The target was the divalent-cation tolerance protein CutA from Planctomycetota, or possibly one domain of it: MGCHQESLKMTQKSTSKDPSQVPNPGSLAIVWTTTADAEQAQSIAGELVQRRLAACVQTDGPIRSTYVWKEEMQVENEYRLAIKTTSEKVADVIDWLAQNHPYEEPEILVTPVTETSPGYLSWAAAQTS

The starting binder was an antibody Fv, numbered sequentially along each chain: VH: QVQLQESGAEVMKPGASVKISCKATGYTSNVRIIEWMKQRPGGGLEYIGEIRLRSGRTYYNEKFKGKATFTADTSSNTAYMQLSSLTSEDSAVYYCARKQNNPMYWGQGTTLTVSS VL: DIELTQSPATLSVTPGDSVSLSCRASQSVYTNVHWYQQKSHEPPRLLIKYANQLESGIPSRFSGSGSGTDFTLSINSVETEDFGMYFCGQSQYYPYTFGGGTKLEIK

A model of the two together, with the target as the first chain:
């Protein structure tokens, strides 16, 4: 496979005529976190979508997490959430997870999305408005 | 280590407005969303809504849209709830709360009495 | 809105009795139900989080169970300090809602 990640064009760009008069459309981001079990993942997914903090939350698992804790190797099963949201909502998602995630110190990572199909972008923006 | 301190009791006349404060003290780096509740005499609890302190974004329970307005001052870690056009139905204890790992931890409450 | 129905409305008991309080949700809230105790002129105090997890500093005579729509708070051997109001609350879905409460009182 010659493509490791597609090189994505931004789905937003300034127009050449008067960029200050044409605001950039929203862009998407994916916020990543994990939970101990599938029920917690489903609960968090439902909370985020109902609160319009995410357009879609995809749950993946079980996954194997390997890390060192207190000088010992840990191997745990977890469930991974891919939280699809807009760039402007990322801070609200992070804040919500910080207060509502069942872990004391949850993994919270953000991946910016450099290009999105126009239909999906429009739908996702509507779901998070 | 976080404490929520609400403003003191208020006695108001019908038609007035009141602004109740909720100040977070202690280890406040984890205080990001403030919840507001109403408890009338008789004990029932109602959720009014919440404010996200960094963005200022709010959610209001439909029953309180037009009655309650939330603001925040992040420099002082203080959230505010304004109640407008007061009636005797607004007489209640008003609580702020913060969530930690989801459940709520409540302030001491502000008693509001609306009387003519 | 998710309705939480608590029963009974009042429990009259003698210290030393064991009791169970019910909270039923109108639709699944997973385990996102928390139990609070409220004594006269005090704010609610968290007892049980996520249906069955005892909060730090709460006596072990309190316990919780359930998931989905049916939740129970149990108090083994009620003590005089336990009299007061008990509320369940869900925070799965906006608007957050609370049960009507159960008053635990001395017989």
């Amino acid at each position: 496979m010659g493509c490791h990640q597609e090189s994505l064009k931004m789905t937003q760009k300034s127009t050449s005529k008067d960029p200050s008069q044409v605001p950039n459309p929203g862009s998407l981001a994916i916020v990543w976190t994990t939970t101990a079990d599938a029920e917690q993942a489903q609960s968090i997914a439902g909370e985020l979508v109902q609160r319009r903090l995410a357009a879609c939350v995809q749950t993946d698992g079980p996954i194997r997490s390997t890390y060192v804790w207190k000088e010992e190797m840990q191997v745990e099963n977890e469930y991974r959430l891919a939280i699809k949201t807009t760039s402007e909502k990322v801070a609200d998602v992070i804040d919500w997870l910080a207060q509502n995630h069942p872990y004391e110190e949850p993994e919270i990572l953000v991946t910016p999305v450099t290009e999105t199909s126009p239909g999906y972008l429009s739908w996702a923006a509507a779901q998070t408005s | 280590q976080v404490q929520l301190q609400e403003s003191g009791a208020e006695v108001m006349k019908p038609g007035a407005s009141v602004k109740i404060s909720c100040k977070a003290t202690g280890y406040t780096s984890n205080v990001r969303i403030i919840e507001w509740m109403k408890q009338r005499p008789g004990g029932g609890l109602e959720y009014i809504g919440e404010i996200r302190l960094r963005s200022g974004r709010t959610y209001y329970n439909e029953k309180f849209k037009g009655k309650a307005t939330f603001t925040a001052d992040t420099s002082s870690n203080t959230a505010y709830m304004q109640l407008s056009s007061l009636t005797s139905e607004d007489s209640a204890v008003y609580y702020c709360a913060r969530k930690q790992n989801n459940p709520m931890y409540w302030g001491q409450g502000t008693t509001l009495t609306v009387s003519s | 809105d998710i309705e939480l129905t608590q029963s009974p409305a009042t429990l009259s008991v003698t210290p030393g009795d064991s009791v169970s309080l019910s909270c039923r949700a109108s639709q699944s809230v997973y385990t996102n139900v928390h139990w609070y105790q409220q004594k006269s002129h005090e704010p609610p105090r968290l007892l049980i989080k996520y249906a069955n997890q005892l909060e730090s500093g709460i006596p072990s005579r309190f316990s919780g169970s359930g998931s989905g729509t049916d939740f129970t708070l149990s108090i083994n051997s009620v003590e005089t300090e336990d009299f007061g109001m008990y509320f369940c609350g869900q925070s799965q879905y906006y608007p957050y809602t609370f049960g009507g409460g159960t008053k635990l009182e001395i017989k």

Nothing was measured in a lab: every structure was computed, and every effect was judged from how a prediction model rated the interface.

The first trial was heavy-chain R32G, in CDR-H1. This arginine lay against the target's D95, A98 and Q99, with a salt bridge to D95 and a backbone hydrogen bond to Q99. In the R32G variant, the predicted bond with the target was far weaker than in the starting design, which remained the current lead. The model could not place the variant reliably. Glycine offers neither charge nor side-chain contact, and it may also have loosened the loop.

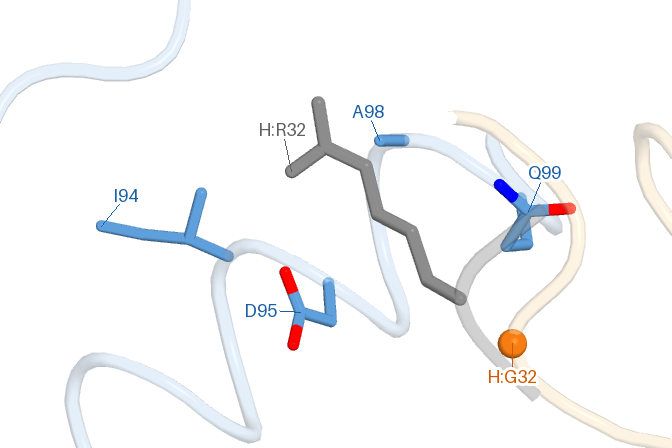
Heavy-chain R32G beside the target's D95, A98 and Q99, with the old side chain gray, the new one orange and target residues blue. Each close-up shows one of several predicted models, with close polar atoms joined by dashes; only those that persist from model to model count as bonds in the text.

Next came heavy-chain R54T, in CDR-H2, where the arginine formed another salt bridge with the target's D95. With this replacement, binding was expected to fall sharply relative to the current lead. No trustworthy complex emerged, and the replacement was dropped. Threonine is short and neutral, so the lost charge pair was the likely cost.

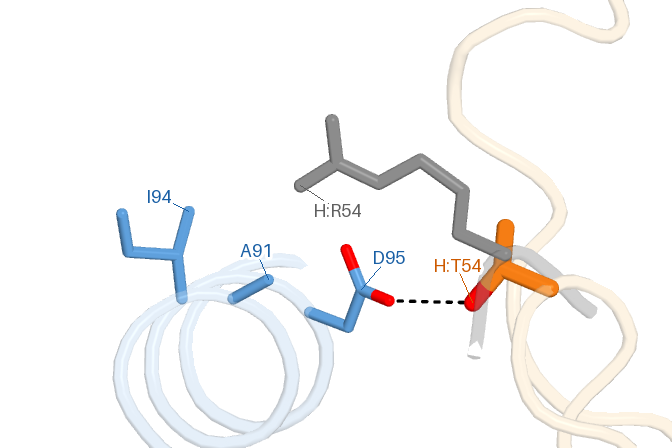
Heavy-chain R54T with the target's A91, I94 and D95.

Light-chain S91R, in CDR-L3, replaced a serine that made a backbone hydrogen bond to the target's R51. The predicted effect was much weaker binding, so the lead stood. The variant's position on the target was uncertain, but a bulky cation could have crowded this spot or repelled the target's arginine.

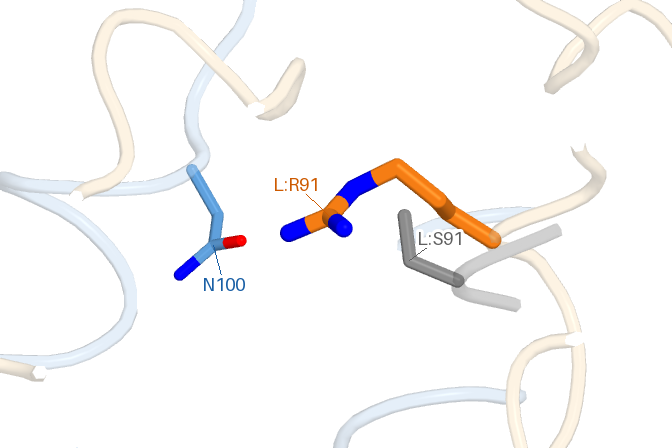
Light-chain S91R near the target's N100.

The fourth trial, heavy-chain N102Y, moved to CDR-H3. The asparagine shared a backbone-to-backbone hydrogen bond with the target's Q99, and it nestled against the target's N100 and hydrogen-bonded to it. In this variant, the modelled bond was far weaker than in the current lead, and the asparagine stayed. There was no dependable structure to inspect. Perhaps the ring neither fitted the space nor reproduced the amide's hydrogen bonding.

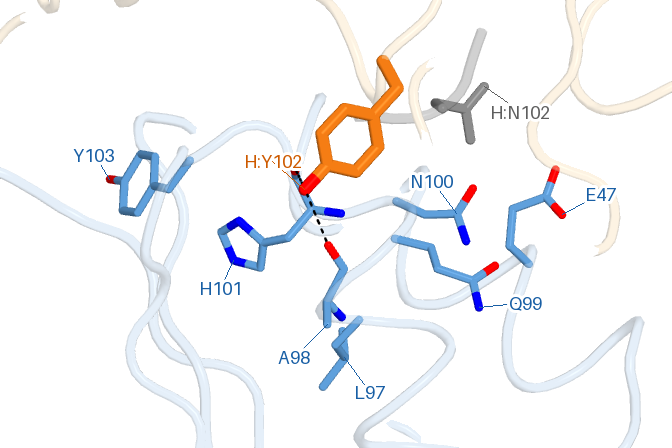
Heavy-chain N102Y among the target's E47, Q99, N100 and H101.

Then came heavy-chain N30D + heavy-chain S55G + light-chain Y94R. Heavy-chain N30 only grazed the target's Q99, and heavy-chain S55 hydrogen-bonded to the target's D92. Light-chain Y94 rested on the target's Q50 and R51, with a backbone hydrogen bond to Q50. Binding was expected to decrease steeply, and none of the three was kept. The model found no convincing arrangement. A lost serine hydroxyl and a new positive charge beside the target's R51 were both plausible causes, but the trial could not separate them.

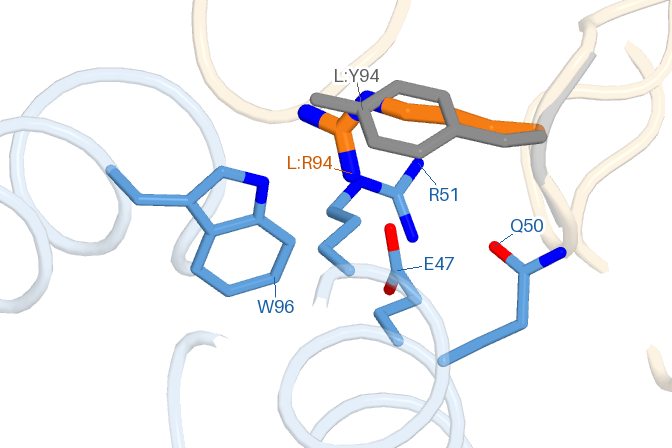
Light-chain Y94R, laid onto the earlier design's pose, with the target's E47, Q50, R51 and W96.

Light-chain N32D, in CDR-L1, changed an asparagine that hydrogen-bonded to the target's E47. The predicted effect was that binding became far weaker, leaving the lead unchanged. Although the complex could not be modelled with confidence, the chemistry suggested a reason. Aspartate has almost the same shape as asparagine, but it turns a hydrogen-bond donor into a negative charge facing a glutamate.

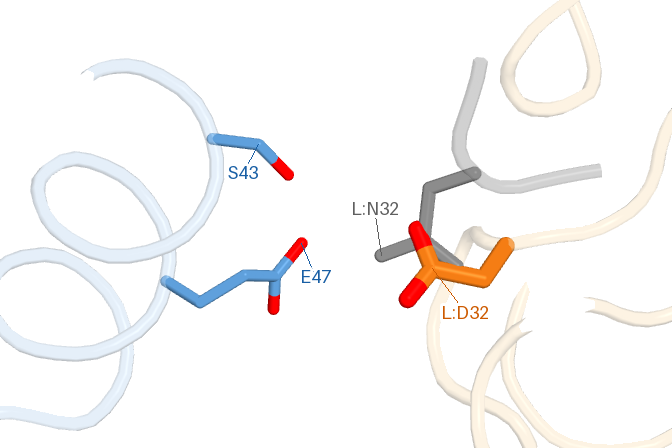
Light-chain N32D with the target's S43 and E47.

The seventh trial combined heavy-chain R32D + light-chain Y30L + light-chain Y94S. The arginine was the one bridging to the target's D95. Light-chain Y30 covered the target's E39, Q42 and S43, while light-chain Y94 covered its Q50 and R51. The computed bond was much weaker than in the current lead, and the set was discarded. No reliable binding mode was found. Reversing the charge beside the target's D95 may have hurt, as may removing two aromatic rings, but neither was tested alone.

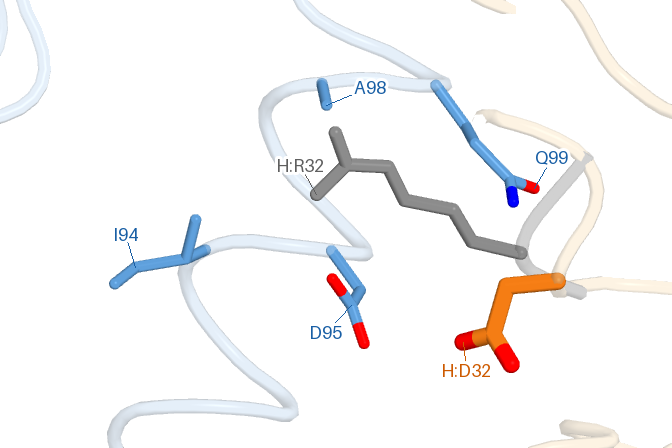
Heavy-chain R32D with the target's I94, D95, A98 and Q99.

Heavy-chain V31T + I33G + R54S followed. The valine brushed the target's Q99, the isoleucine leaned on its W96 and made a backbone hydrogen bond to its Q99, and the arginine paired with its D95. Binding was expected to drop a long way, so the lead held. The placement was again unreliable. The result agreed with the earlier loss of heavy-chain R54, although uncovering the target's tryptophan could also have contributed.

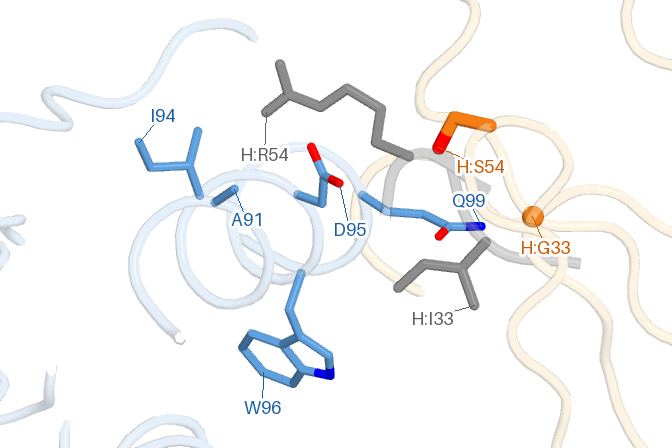
Heavy-chain I33G + R54S with the target's D95, W96 and Q99.

The ninth trial was heavy-chain I33N + S55R + K99L. The isoleucine and serine met the target's W96 and D92, respectively. The lysine, in CDR-H3, hydrogen-bonded to the target's N100 but sat close to the like charge of its R51. The predicted effect was far weaker binding, and these replacements were also left behind. The model did not settle on a credible complex. Any relief from repulsion may have been outweighed by a polar group against the tryptophan, extra bulk or the lost lysine hydrogen bond.

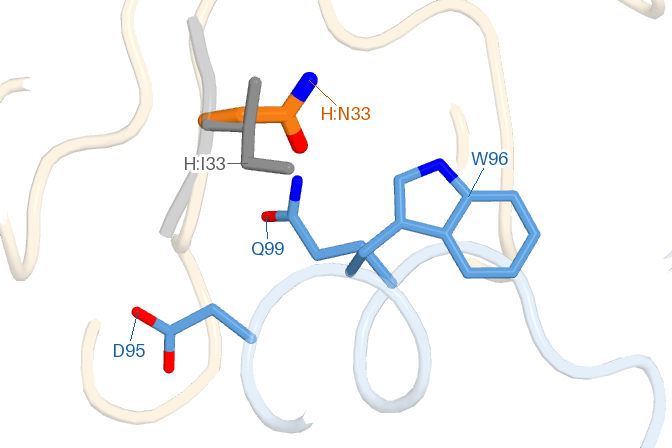
Heavy-chain I33N, laid onto the earlier design's pose, with the target's D95, W96 and Q99.

Heavy-chain R57S, in CDR-H2, replaced an arginine that formed salt bridges with the target's E88 and D92 while pressing against its positively charged K89. In this variant, the predicted bond was stronger than in the current lead, and it became the new lead. The serine simply hydrogen-bonded to the target's D92. In this setting, escaping the neighboring lysine may have been worth more than the salt bridges, which often contribute little on a mixed-charge surface.

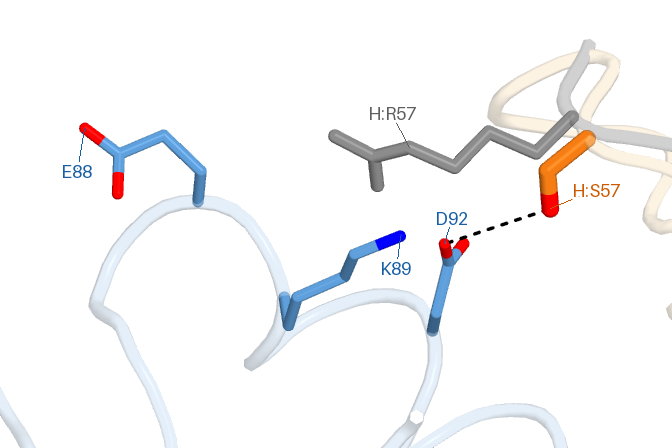
Heavy-chain R57S with the target's E88, K89 and D92.

On that background came heavy-chain R52F. This CDR-H2 arginine touched the target's L53 and D92 without forming a salt bridge. Binding was expected to increase greatly, and the variant took over as the lead. The phenylalanine lay against the target's D92 and W96, and heavy-chain K99 gained a backbone hydrogen bond to the target's Q99. An aromatic ring probably suited the tryptophan's nonpolar surface better than an unpaired charge had.

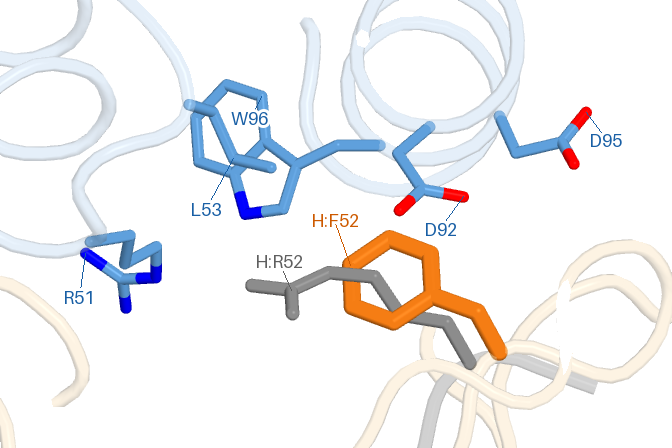
Heavy-chain R52F with the target's R51, L53, D92, D95 and W96.

The twelfth trial was heavy-chain R32K + heavy-chain S57R + light-chain Y93S. Heavy-chain R32 still touched the target's A98 and bridged to its D95, the serine bonded to its D92, and the tyrosine, in CDR-L3, only skimmed its Q50. The predicted effect was stronger binding, and all three were carried forward.

The new lysine kept the contact with the target's D95 and the backbone bond to its Q99, but not the salt bridge. The restored arginine bridged to the target's D92 and lay along its L53 and K89, again near a like charge. The new serine made only glancing contacts, while light-chain Y96 gained contact with the target's E47. These changes did not clearly explain the gain, and no single replacement could be credited.

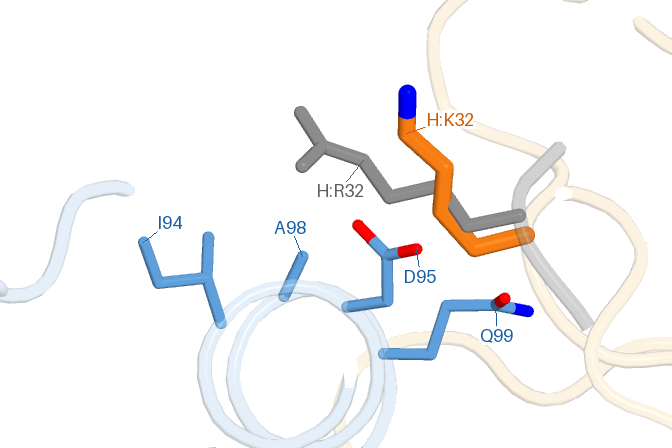
Heavy-chain R32K with the target's I94, D95, A98 and Q99.

Heavy-chain N102S returned to the asparagine that bonded to the target's Q99 and N100. In this variant, the modelled bond was weaker than in the current lead, so it was not adopted. The serine kept the backbone bond to the target's Q99 but lost hold of its N100. Elsewhere, heavy-chain K32 gained contact with the target's Q99, and light-chain N32 lost a hydrogen bond to its S43. Taken with the tyrosine result, this suggested that asparagine had the size and polarity the site favored.

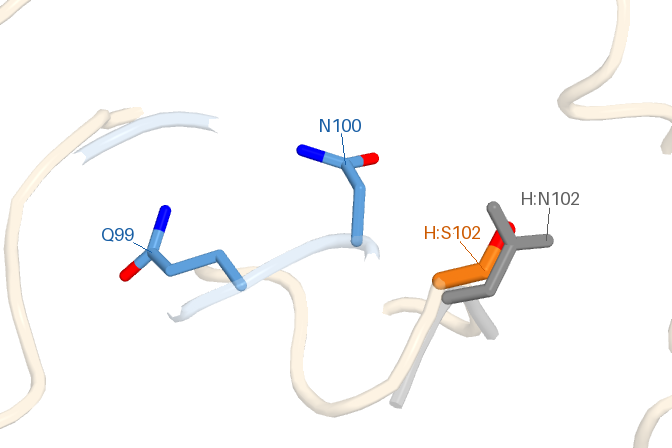
Heavy-chain N102S with the target's Q99 and N100.

Heavy-chain R57T replaced the restored arginine, which touched the target's L53 and K89 and bridged to its D92. Binding was expected to stay about level, and the lead was retained. The threonine hydrogen-bonded to the target's D92, as serine had. Heavy-chain K32 and R54 picked up contacts with the target's Q99 and A91, respectively, while heavy-chain F52 lost touch with its L53. Arginine's attractions and repulsion seemed roughly to cancel, with the balance depending on its neighbors.

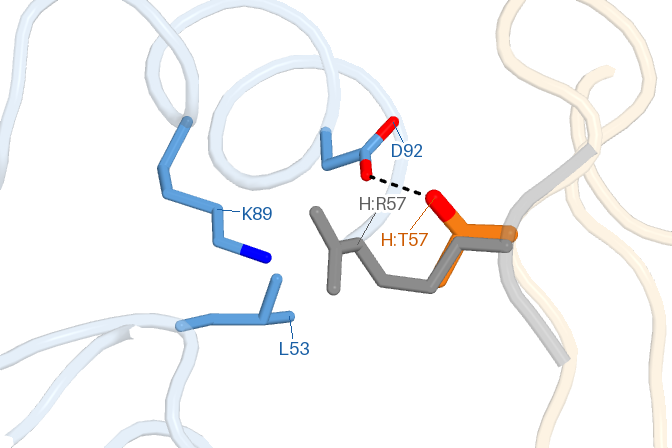
Heavy-chain R57T with the target's L53, K89 and D92.

The best design overall came from the twelfth trial and differed from the start by heavy-chain R32K + heavy-chain R52F + light-chain Y93S. It had a confidently modelled interface and far stronger predicted binding than the start. Its sequence was: VH: QVQLQESGAEVMKPGASVKISCKATGYTSNVKIIEWMKQRPGGGLEYIGEIFLRSGRTYYNEKFKGKATFTADTSSNTAYMQLSSLTSEDSAVYYCARKQNNPMYWGQGTTLTVSS VL: DIELTQSPATLSVTPGDSVSLSCRASQSVYTNVHWYQQKSHEPPRLLIKYANQLESGIPSRFSGSGSGTDFTLSINSVETEDFGMYFCGQSQSYPYTFGGGTKLEIK

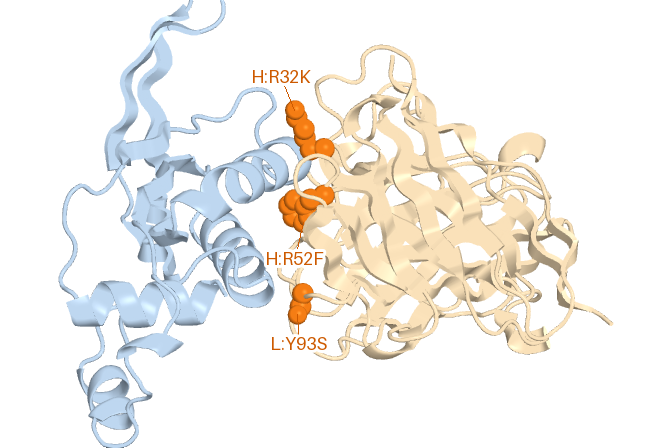
The whole final complex, with the target pale blue, the binder pale orange and side chains that differ from the start as orange spheres.

So what did this target want? Along the helix bearing its D92, D95 and W96, the predictions favored an aromatic ring at heavy-chain 52, arginine at heavy-chain 54 and a long, basic side chain at heavy-chain 32. Heavy-chain 57 accepted either arginine or a small hydroxyl group facing the target's D92. At the target's Q99 and N100, the predictions favored backbone hydrogen bonds from CDR-H3 and asparagine at heavy-chain 102.

Across the target's S43, E47, Q50 and R51, they favored a neutral donor at light-chain 32 and a small residue at light-chain 91. Heavy-chain I33, S55 and K99 and light-chain Y30 and Y94 also carried contacts, though they were only ever replaced in groups. The things to avoid, by these predictions, were an acid facing the target's E47, a bulky cation at light-chain 91, a larger or smaller substitute for heavy-chain N102, and stripping the positive side chains from around the target's D95.